# Interface edits in a minibinder against methylmalonyl-CoA epimerase

The target is a bacterial methylmalonyl-CoA epimerase, with the sequence: MFKSLDHLAIVVRNTDEALKLYRDKLGLSVLFSEVLPDQPVRLTHLDMGNTHLQLVQPLTADHPLQAWLDEHGEGLHHFCFLVDSVEETAKELPEKGMQSQDDPPRSGPNGRKAAFIDRTKTNNVLIEITSES

The starting design is a 66-residue minibinder: NNMTEAELEALIREILQEIEEEGEDLTDDELALKVQAEVKKRAGLTYKNAVMAWRIIERLIAEANQ

Backbone model:
């Protein structure tokens, strides 16, 4: 079912300020940055050697992540597993007592599919699954 | 979909030239994001190729600032 840890997602208020910590002090390399205009967010992908750190900046005042930031501050939001197929994994989840929150799966950046698992079924931890297609 | 580094660089140089001709006043960061988005629009990008494209974009912008 799950192959590897694809990324850890951190919600930030401002990517350039966060990079002072993650890139400049901690020494992580930026792999690339992108804007997803239909969400809208800025994603910035950092190399951690064996996985990636993903900075997520909401770009509008009404973005749902603004409420999350108001409640929790900047910080870890979710982690994501790489799977062979998001669709097939999502079909397997109910027999294990879990449930995908995205039906159908979302089209993610860079040709990937993605889905969140209902956190009430996963120890209140938000888990994402992703696949290359 | 399996563009080589040389093919990506050629496309990126073309896009940079086109943006320069438009005359927009962009910071380096805004320029890098715009070029990345345009490469994705024209050629598509796997995750691996997005990493390669970003590396090329940063290099070419740095060279232009010298």
């Amino acid at each position: 079912m799950f192959k590897s840890l694809d990324h850890l997602a951190i919600v930030v208020r401002n990517t350039d300020e966060a990079l002072k910590l993650y890139r400049d002090k901690l020494g992580l390399s930026v792999l690339f940055s992108e804007v997803l205009p239909d969400q809208p967010v800025r994603l910035t992908h950092l190399d951690m050697g064996n996985t990636h750190l993903q900075l997520v900046q909401p770009l509008t005042a009404d973005h749902p992540l603004q409420a999350w930031l108001d409640e929790h501050g900047e910080g870890l939001h979710h982690f994501c597993f790489l799977v062979d197929s998001v669709e097939e994994t999502a079909k397997e989840l109910p027999e294990k007592g879990m449930q995908s929150q995205d039906d159908p799966p979302r089209s993610g950046p860079n040709g990937r599919k993605a889905a969140f698992i209902d956190r009430t079924k996963t120890n209140n931890v938000l888990i994402e699954i992703t696949s290359e297609s | 979909n399996n563009m080589t580094e040389a093919e990506l660089e050629a496309l990126i140089r073309e896009i940079l030239q086109e943006i320069e001709e438009e005359g927009e006043d962009l910071t380096d960061d805004e320029l890098a994001l715009k070029v990345q988005a345009e490469v994705k629009k024209r050629a598509g990008l796997t995750y691996k190729n997005a990493v390669m494209a970003w590396r090329i974009i940063e290099r070419l912008i740095a060279e232009a600032n010298q």

The site lies mainly on the target's β-strands. It includes a nonpolar patch at Leu31 and Phe32, the adjoining Ser33 and Glu34, and nearby Arg42, His45 and His52.

From the binder's second helix, Leu33 lies against target Ser33, Glu34 and Arg42, and Lys40 forms a salt bridge with Glu34. Binder Asp29 pairs with Arg42 but also sits near the like charge of target Asp16. From the third helix, Tyr47, Ala50, Val51 and Trp54 gather around target Phe32.

Every structure here is a prediction, and all outcomes are computed rather than measured. Each mutant is made from, and compared with, the working design, meaning the best one up to that point.

## The third helix and target Phe32

Ala50His changes a small binder residue that rests against target Phe32. The edit is predicted to be severely damaging. The mutant cannot be placed on the target with confidence, so its contacts are unknown. The space beside Phe32 probably fits a methyl group but not a larger, polar imidazole ring.

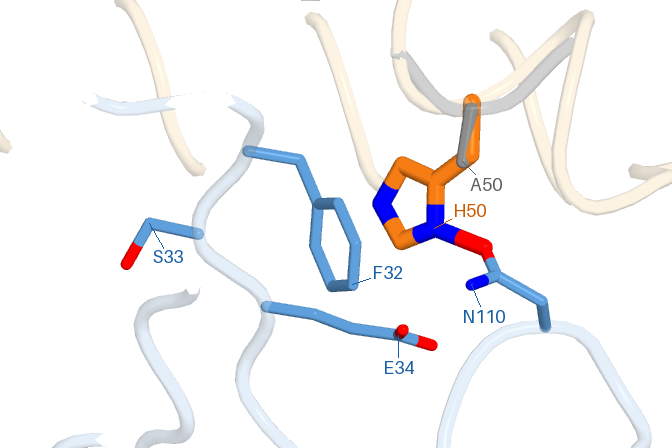
Ala50His near target Phe32, Ser33, Glu34 and Asn110, with the old side chain in gray, the new one in orange and target residues in blue. Here and below, any dashes link polar atoms that lie close in one sampled model; the discussion ignores those that don't recur across predictions.

Tyr47Arg replaces a binder ring that touches target Phe32, His45 and His52 and hydrogen bonds to His52. This mutant is predicted to bind more tightly and becomes the working design. Arg47 keeps contact with Phe32 and His52 and forms a salt bridge with target Asp6, though it also approaches the positive Arg112. Arginine plausibly suits this spot because its aliphatic stem can lie along the rings while its charged tip reaches the aspartate.

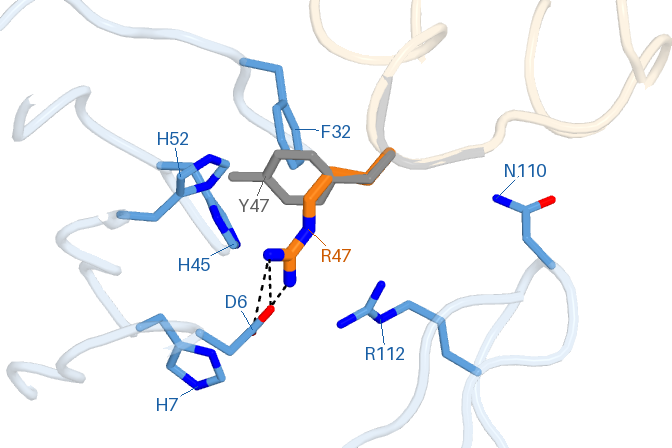
Tyr47Arg among target Asp6, Phe32, His45, His52 and Arg112.

Trp54Tyr alters the binder residue that, in the working design, spans target Val30, Leu31, Phe32 and Ser33. It is expected to hurt badly. Tyr54 still meets Val30, Phe32 and Ser33 but misses Leu31, and binder Arg47 loses its contact with Phe32. The smaller ring likely covers this stretch less completely than the indole does.

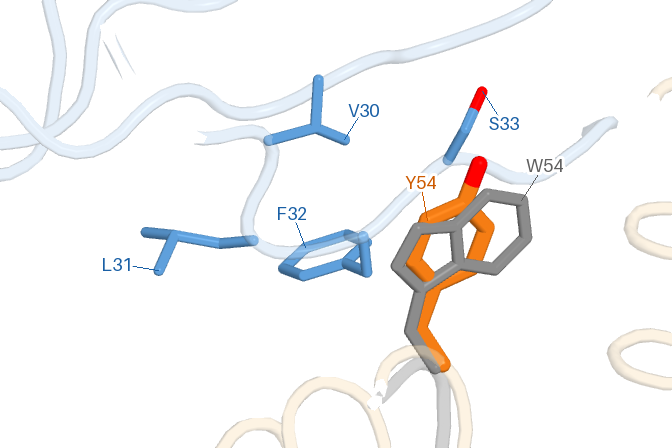
Trp54Tyr beside target Val30, Leu31, Phe32 and Ser33.

## The second helix and target Ser33, Glu34 and Arg42

Leu33Gly removes the binder side chain that lies against target Ser33, Glu34 and Arg42. The mutant is far inferior by the score, and no reliable bound arrangement emerges. Glycine leaves nothing to cover this surface, and its flexibility may also destabilize the helix.

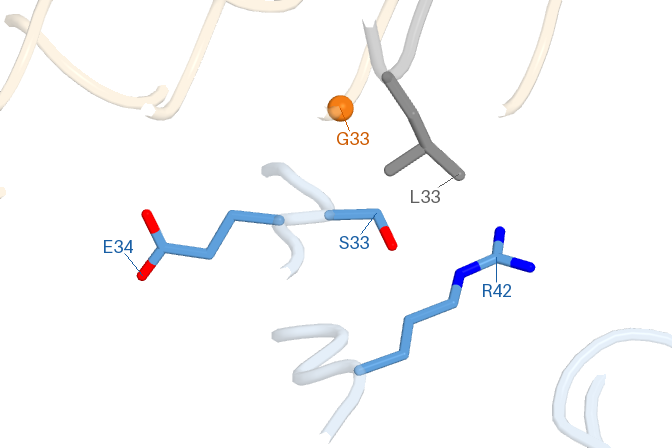
Leu33Gly with target Ser33, Glu34 and Arg42.

Leu33Phe puts an aromatic ring in place of the same leucine, facing target Ser33, Glu34 and Arg42. It is predicted to weaken binding greatly. Phe33 retains those neighbors and also reaches target Val35, so lost contacts do not account for the result. A flat, rigid ring may simply fit the surface less well than leucine.

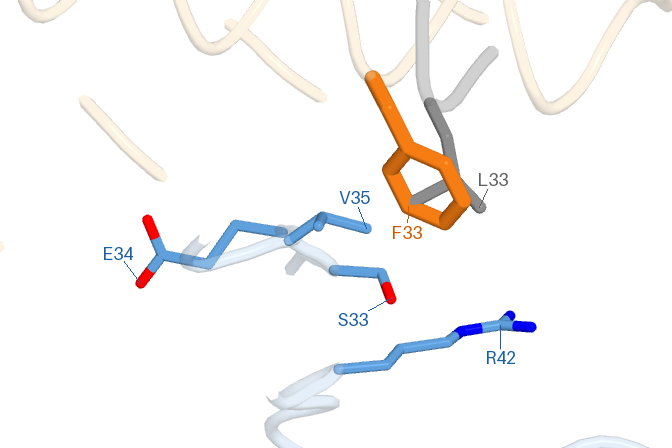
Leu33Phe with target Ser33, Glu34, Val35 and Arg42.

## The binder loop, position 47 and target Asn110

Leu45Pro falls in the binder loop before the third helix, where Leu45 makes a backbone hydrogen bond to target Asn110. The edit is predicted to be advantageous and joins Tyr47Arg in the working design. Pro45 gives up that bond and nestles against Asn110 and Gly111, while binder Arg47 now touches Asn110 and hydrogen bonds to it. Proline restricts the backbone, so it may hold the loop in a shape that benefits both positions.

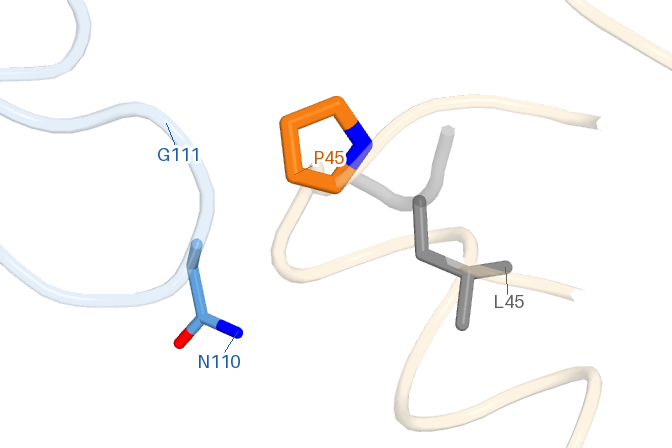
Leu45Pro next to target Asn110 and Gly111.

Arg47Tyr restores the binder's original residue, now with Pro45 present. The arginine it replaces pairs with target Asp6, touches Phe32, hydrogen bonds to His52 and Asn110, and lies near Arg112. The reversion is predicted to bind much more weakly. Tyr47 contacts Phe32, His52 and Asn110 and hydrogen bonds to His45 and His52, but the Asp6 salt bridge and the Asn110 hydrogen bond are gone. These interactions appear to be worth more than relief from the like charge of Arg112.

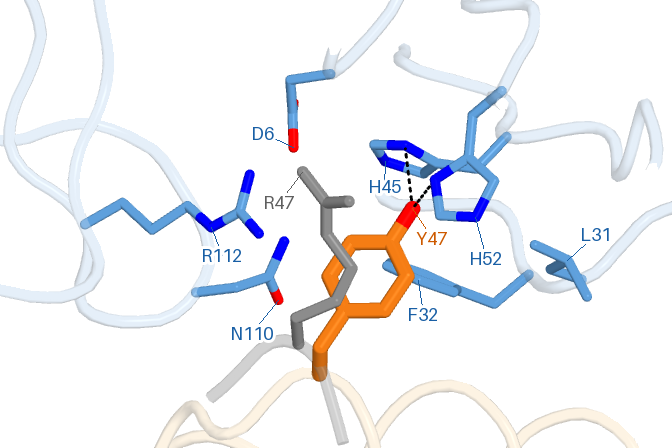
Arg47Tyr among target Asp6, Phe32, His45, His52, Asn110 and Arg112.

## Around target Glu34 and Asn110

Gln36Glu adds a negative charge to the binder's second helix, where Gln36 only grazes target Phe32, Ser33 and Glu34. The change is expected to hurt, and Gln36 stays. Glu36 sits against Glu34, so the likely cost is repulsion between neighboring carboxylates. A residue that makes little contact can still be sensitive to charge.

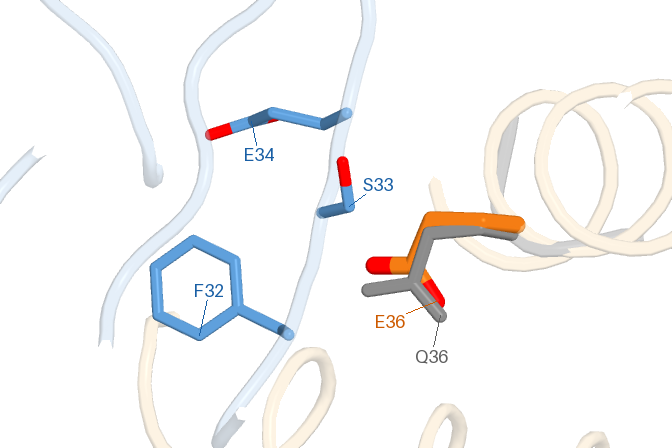
Gln36Glu near target Phe32, Ser33 and Glu34.

Pro45Val exchanges the binder proline that rests on target Asn110 and Gly111 for a branched nonpolar residue. The mutant is inferior by the score. Val45 makes a backbone hydrogen bond to Asn110, as leucine did, but the close fit against the target loop is lost, along with the hydrogen bond from binder Arg47 to Asn110. The backbone bond seems a poor trade for the arrangement that proline supports.

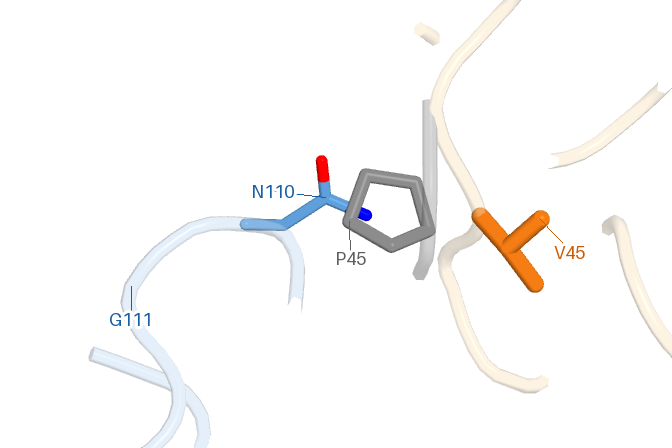
Pro45Val next to target Asn110 and Gly111.

Leu33Gln offers a polar side chain of similar size where binder Leu33 meets target Ser33, Glu34 and Arg42. It is predicted to weaken binding, though less than glycine or phenylalanine did. Gln33 touches Glu34 and hydrogen bonds to Ser33 and the backbone of Val35, but no longer contacts Arg42. Binder Asp29 also ceases to lie close to target Asp16. The new hydrogen bonds probably fail to repay the loss of leucine's nonpolar contact and the cost of stripping water from an amide.

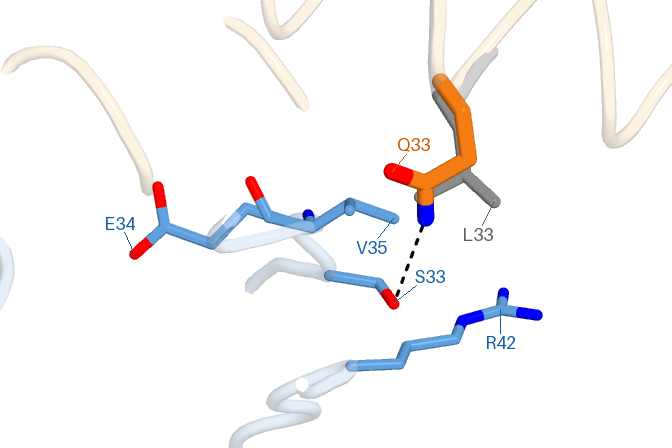
Leu33Gln with target Ser33, Glu34, Val35 and Arg42.

Arg47Asn shortens and neutralizes the binder residue that links target Asp6, Phe32, His52 and Asn110. This edit is predicted to be highly damaging. Asn47 only brushes Phe32 and Arg112, with no salt bridge or hydrogen bonds to the target. Taken with the tyrosine result, this suggests that the position needs both reach and positive charge.

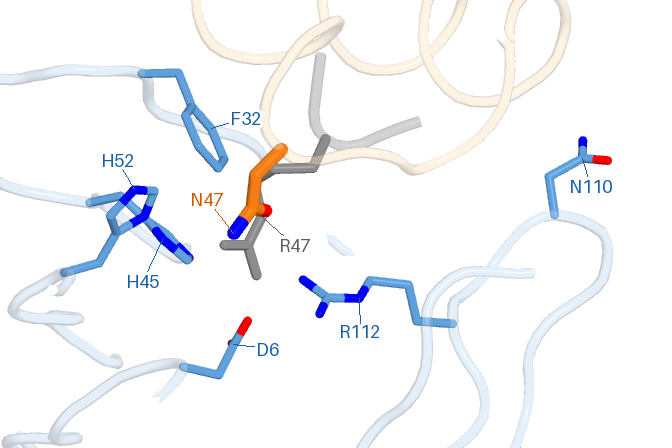
Arg47Asn among target Asp6, Phe32, His52, Asn110 and Arg112.

## Along the target stretch from Val30 to Val35

Leu33Trp places the largest side chain where the binder's leucine contacts target Ser33, Glu34 and Arg42. The mutant is predicted to bind far more weakly. Trp33 touches Ser33, Val35 and Arg42 but not Glu34, and changes spread across the interface. Binder Pro45 and Thr46 pick up contacts with target Arg112 and Glu132, respectively, while Arg47 loses Asn110 and Asp29 moves away from target Asp16. The bulky indole may shift the whole binder on the target.

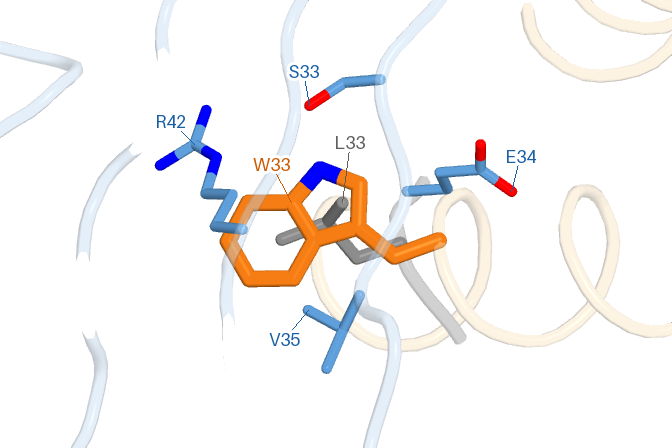
Leu33Trp with target Ser33, Glu34, Val35 and Arg42.

Trp54Tyr is tested again, now alongside Pro45, with the binder's tryptophan still covering target Val30 through Ser33. It is predicted to weaken binding sharply here too. This time Tyr54 keeps Val30, Leu31 and Phe32 and misses Ser33. A different contact is lost in each background, which supports the idea that tyrosine is too small to span the whole stretch.

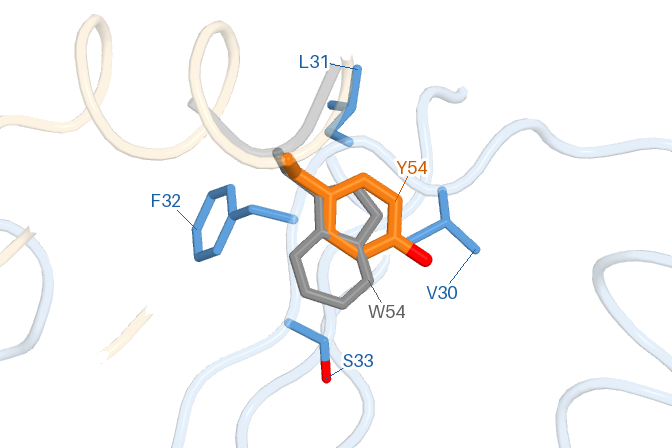
Trp54Tyr beside target Val30, Leu31, Phe32 and Ser33.

## The target loop and the strand surface

Pro45Gln introduces a flexible polar residue where the binder's proline lies against target Asn110 and Gly111. The edit is predicted to be damaging. Gln45 makes only glancing contact with those residues, and binder Arg47 again loses its hydrogen bond to Asn110. Leucine, valine and glutamine differ in shape and polarity, yet all trail proline, which points to its ring and backbone constraint as the useful features.

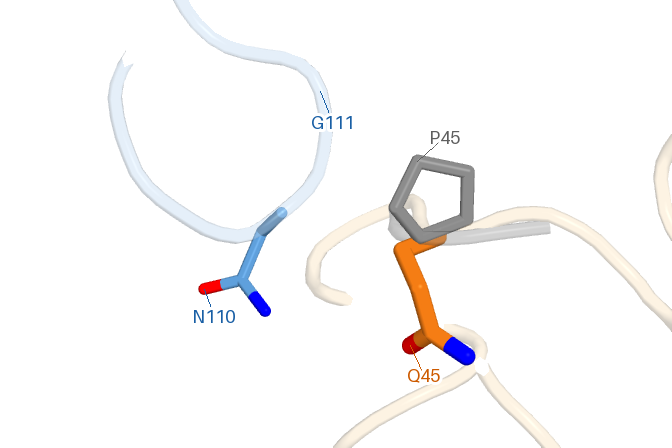
Pro45Gln next to target Asn110 and Gly111.

Val51Leu enlarges a third-helix residue of the binder that touches target Leu31 and Phe32. It is predicted to be tolerated, scoring about the same, and the working design keeps valine. Leu51 contacts the same target residues. There appears to be room for an extra carbon here, but little to gain from it.

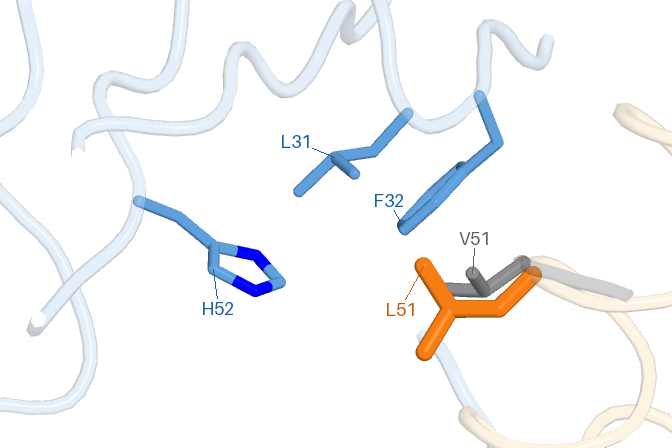
Val51Leu near target Leu31, Phe32 and His52.

Leu33Tyr substitutes a hydroxyl-bearing ring for the binder leucine that sits against target Ser33, Glu34 and Arg42. It is expected to hurt severely. Tyr33 touches Ser33 and Arg42 and hydrogen bonds to Arg42, but loses Glu34. All three aromatic residues thus fare much worse than leucine despite differing contacts, suggesting that size and shape matter more here than an added hydrogen bond.

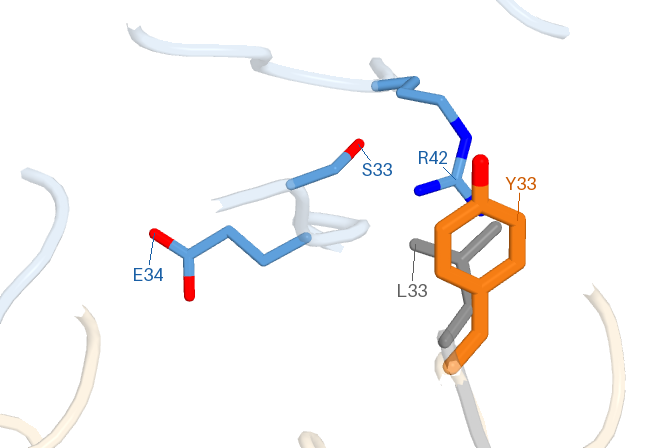
Leu33Tyr with target Ser33, Glu34 and Arg42.

## What the target favors

The best design overall carries Leu45Pro/Tyr47Arg. It is far superior to the starting design by the score, and its interface is predicted with confidence. Its sequence is: NNMTEAELEALIREILQEIEEEGEDLTDDELALKVQAEVKKRAGPTRKNAVMAWRIIERLIAEANQ

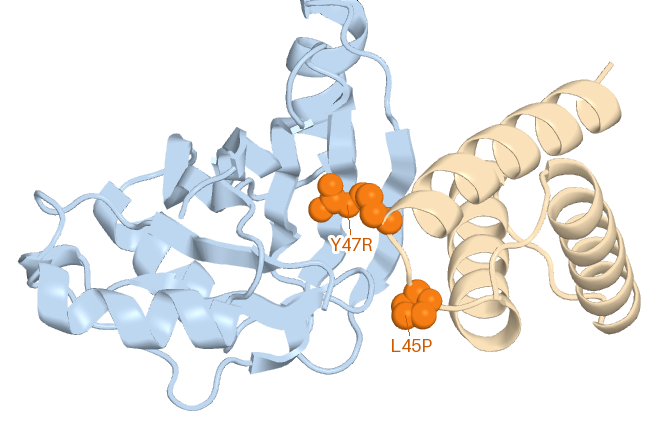
The whole final complex, with the target in pale blue, the binder in pale orange and the side chains changed by Leu45Pro/Tyr47Arg as orange spheres.

The predictions favor a close nonpolar fit around target Phe32. On the binder, this means a small residue such as alanine at position 50, valine or leucine at 51, and tryptophan at 54 to span target Val30 through Ser33. Binder position 33 does best with leucine, a medium-sized aliphatic residue, against target Ser33, Glu34 and Arg42.

Beside this patch, the predictions favor a long, positive side chain at binder position 47, where arginine reaches target Asp6, His52 and Asn110. Proline at position 45 fits against target Asn110 and Gly111 and appears to support that arginine. Binder Lys40 keeps its salt bridge with target Glu34, and Asp29 remains near target Asp16, but neither position is edited, so their contributions are untested.

The predictions argue against histidine at binder position 50, tyrosine at 54, and glycine, glutamine or an aromatic ring at 33. They also disfavor giving up Arg47 or Pro45, and placing a negative charge at position 36, next to target Glu34.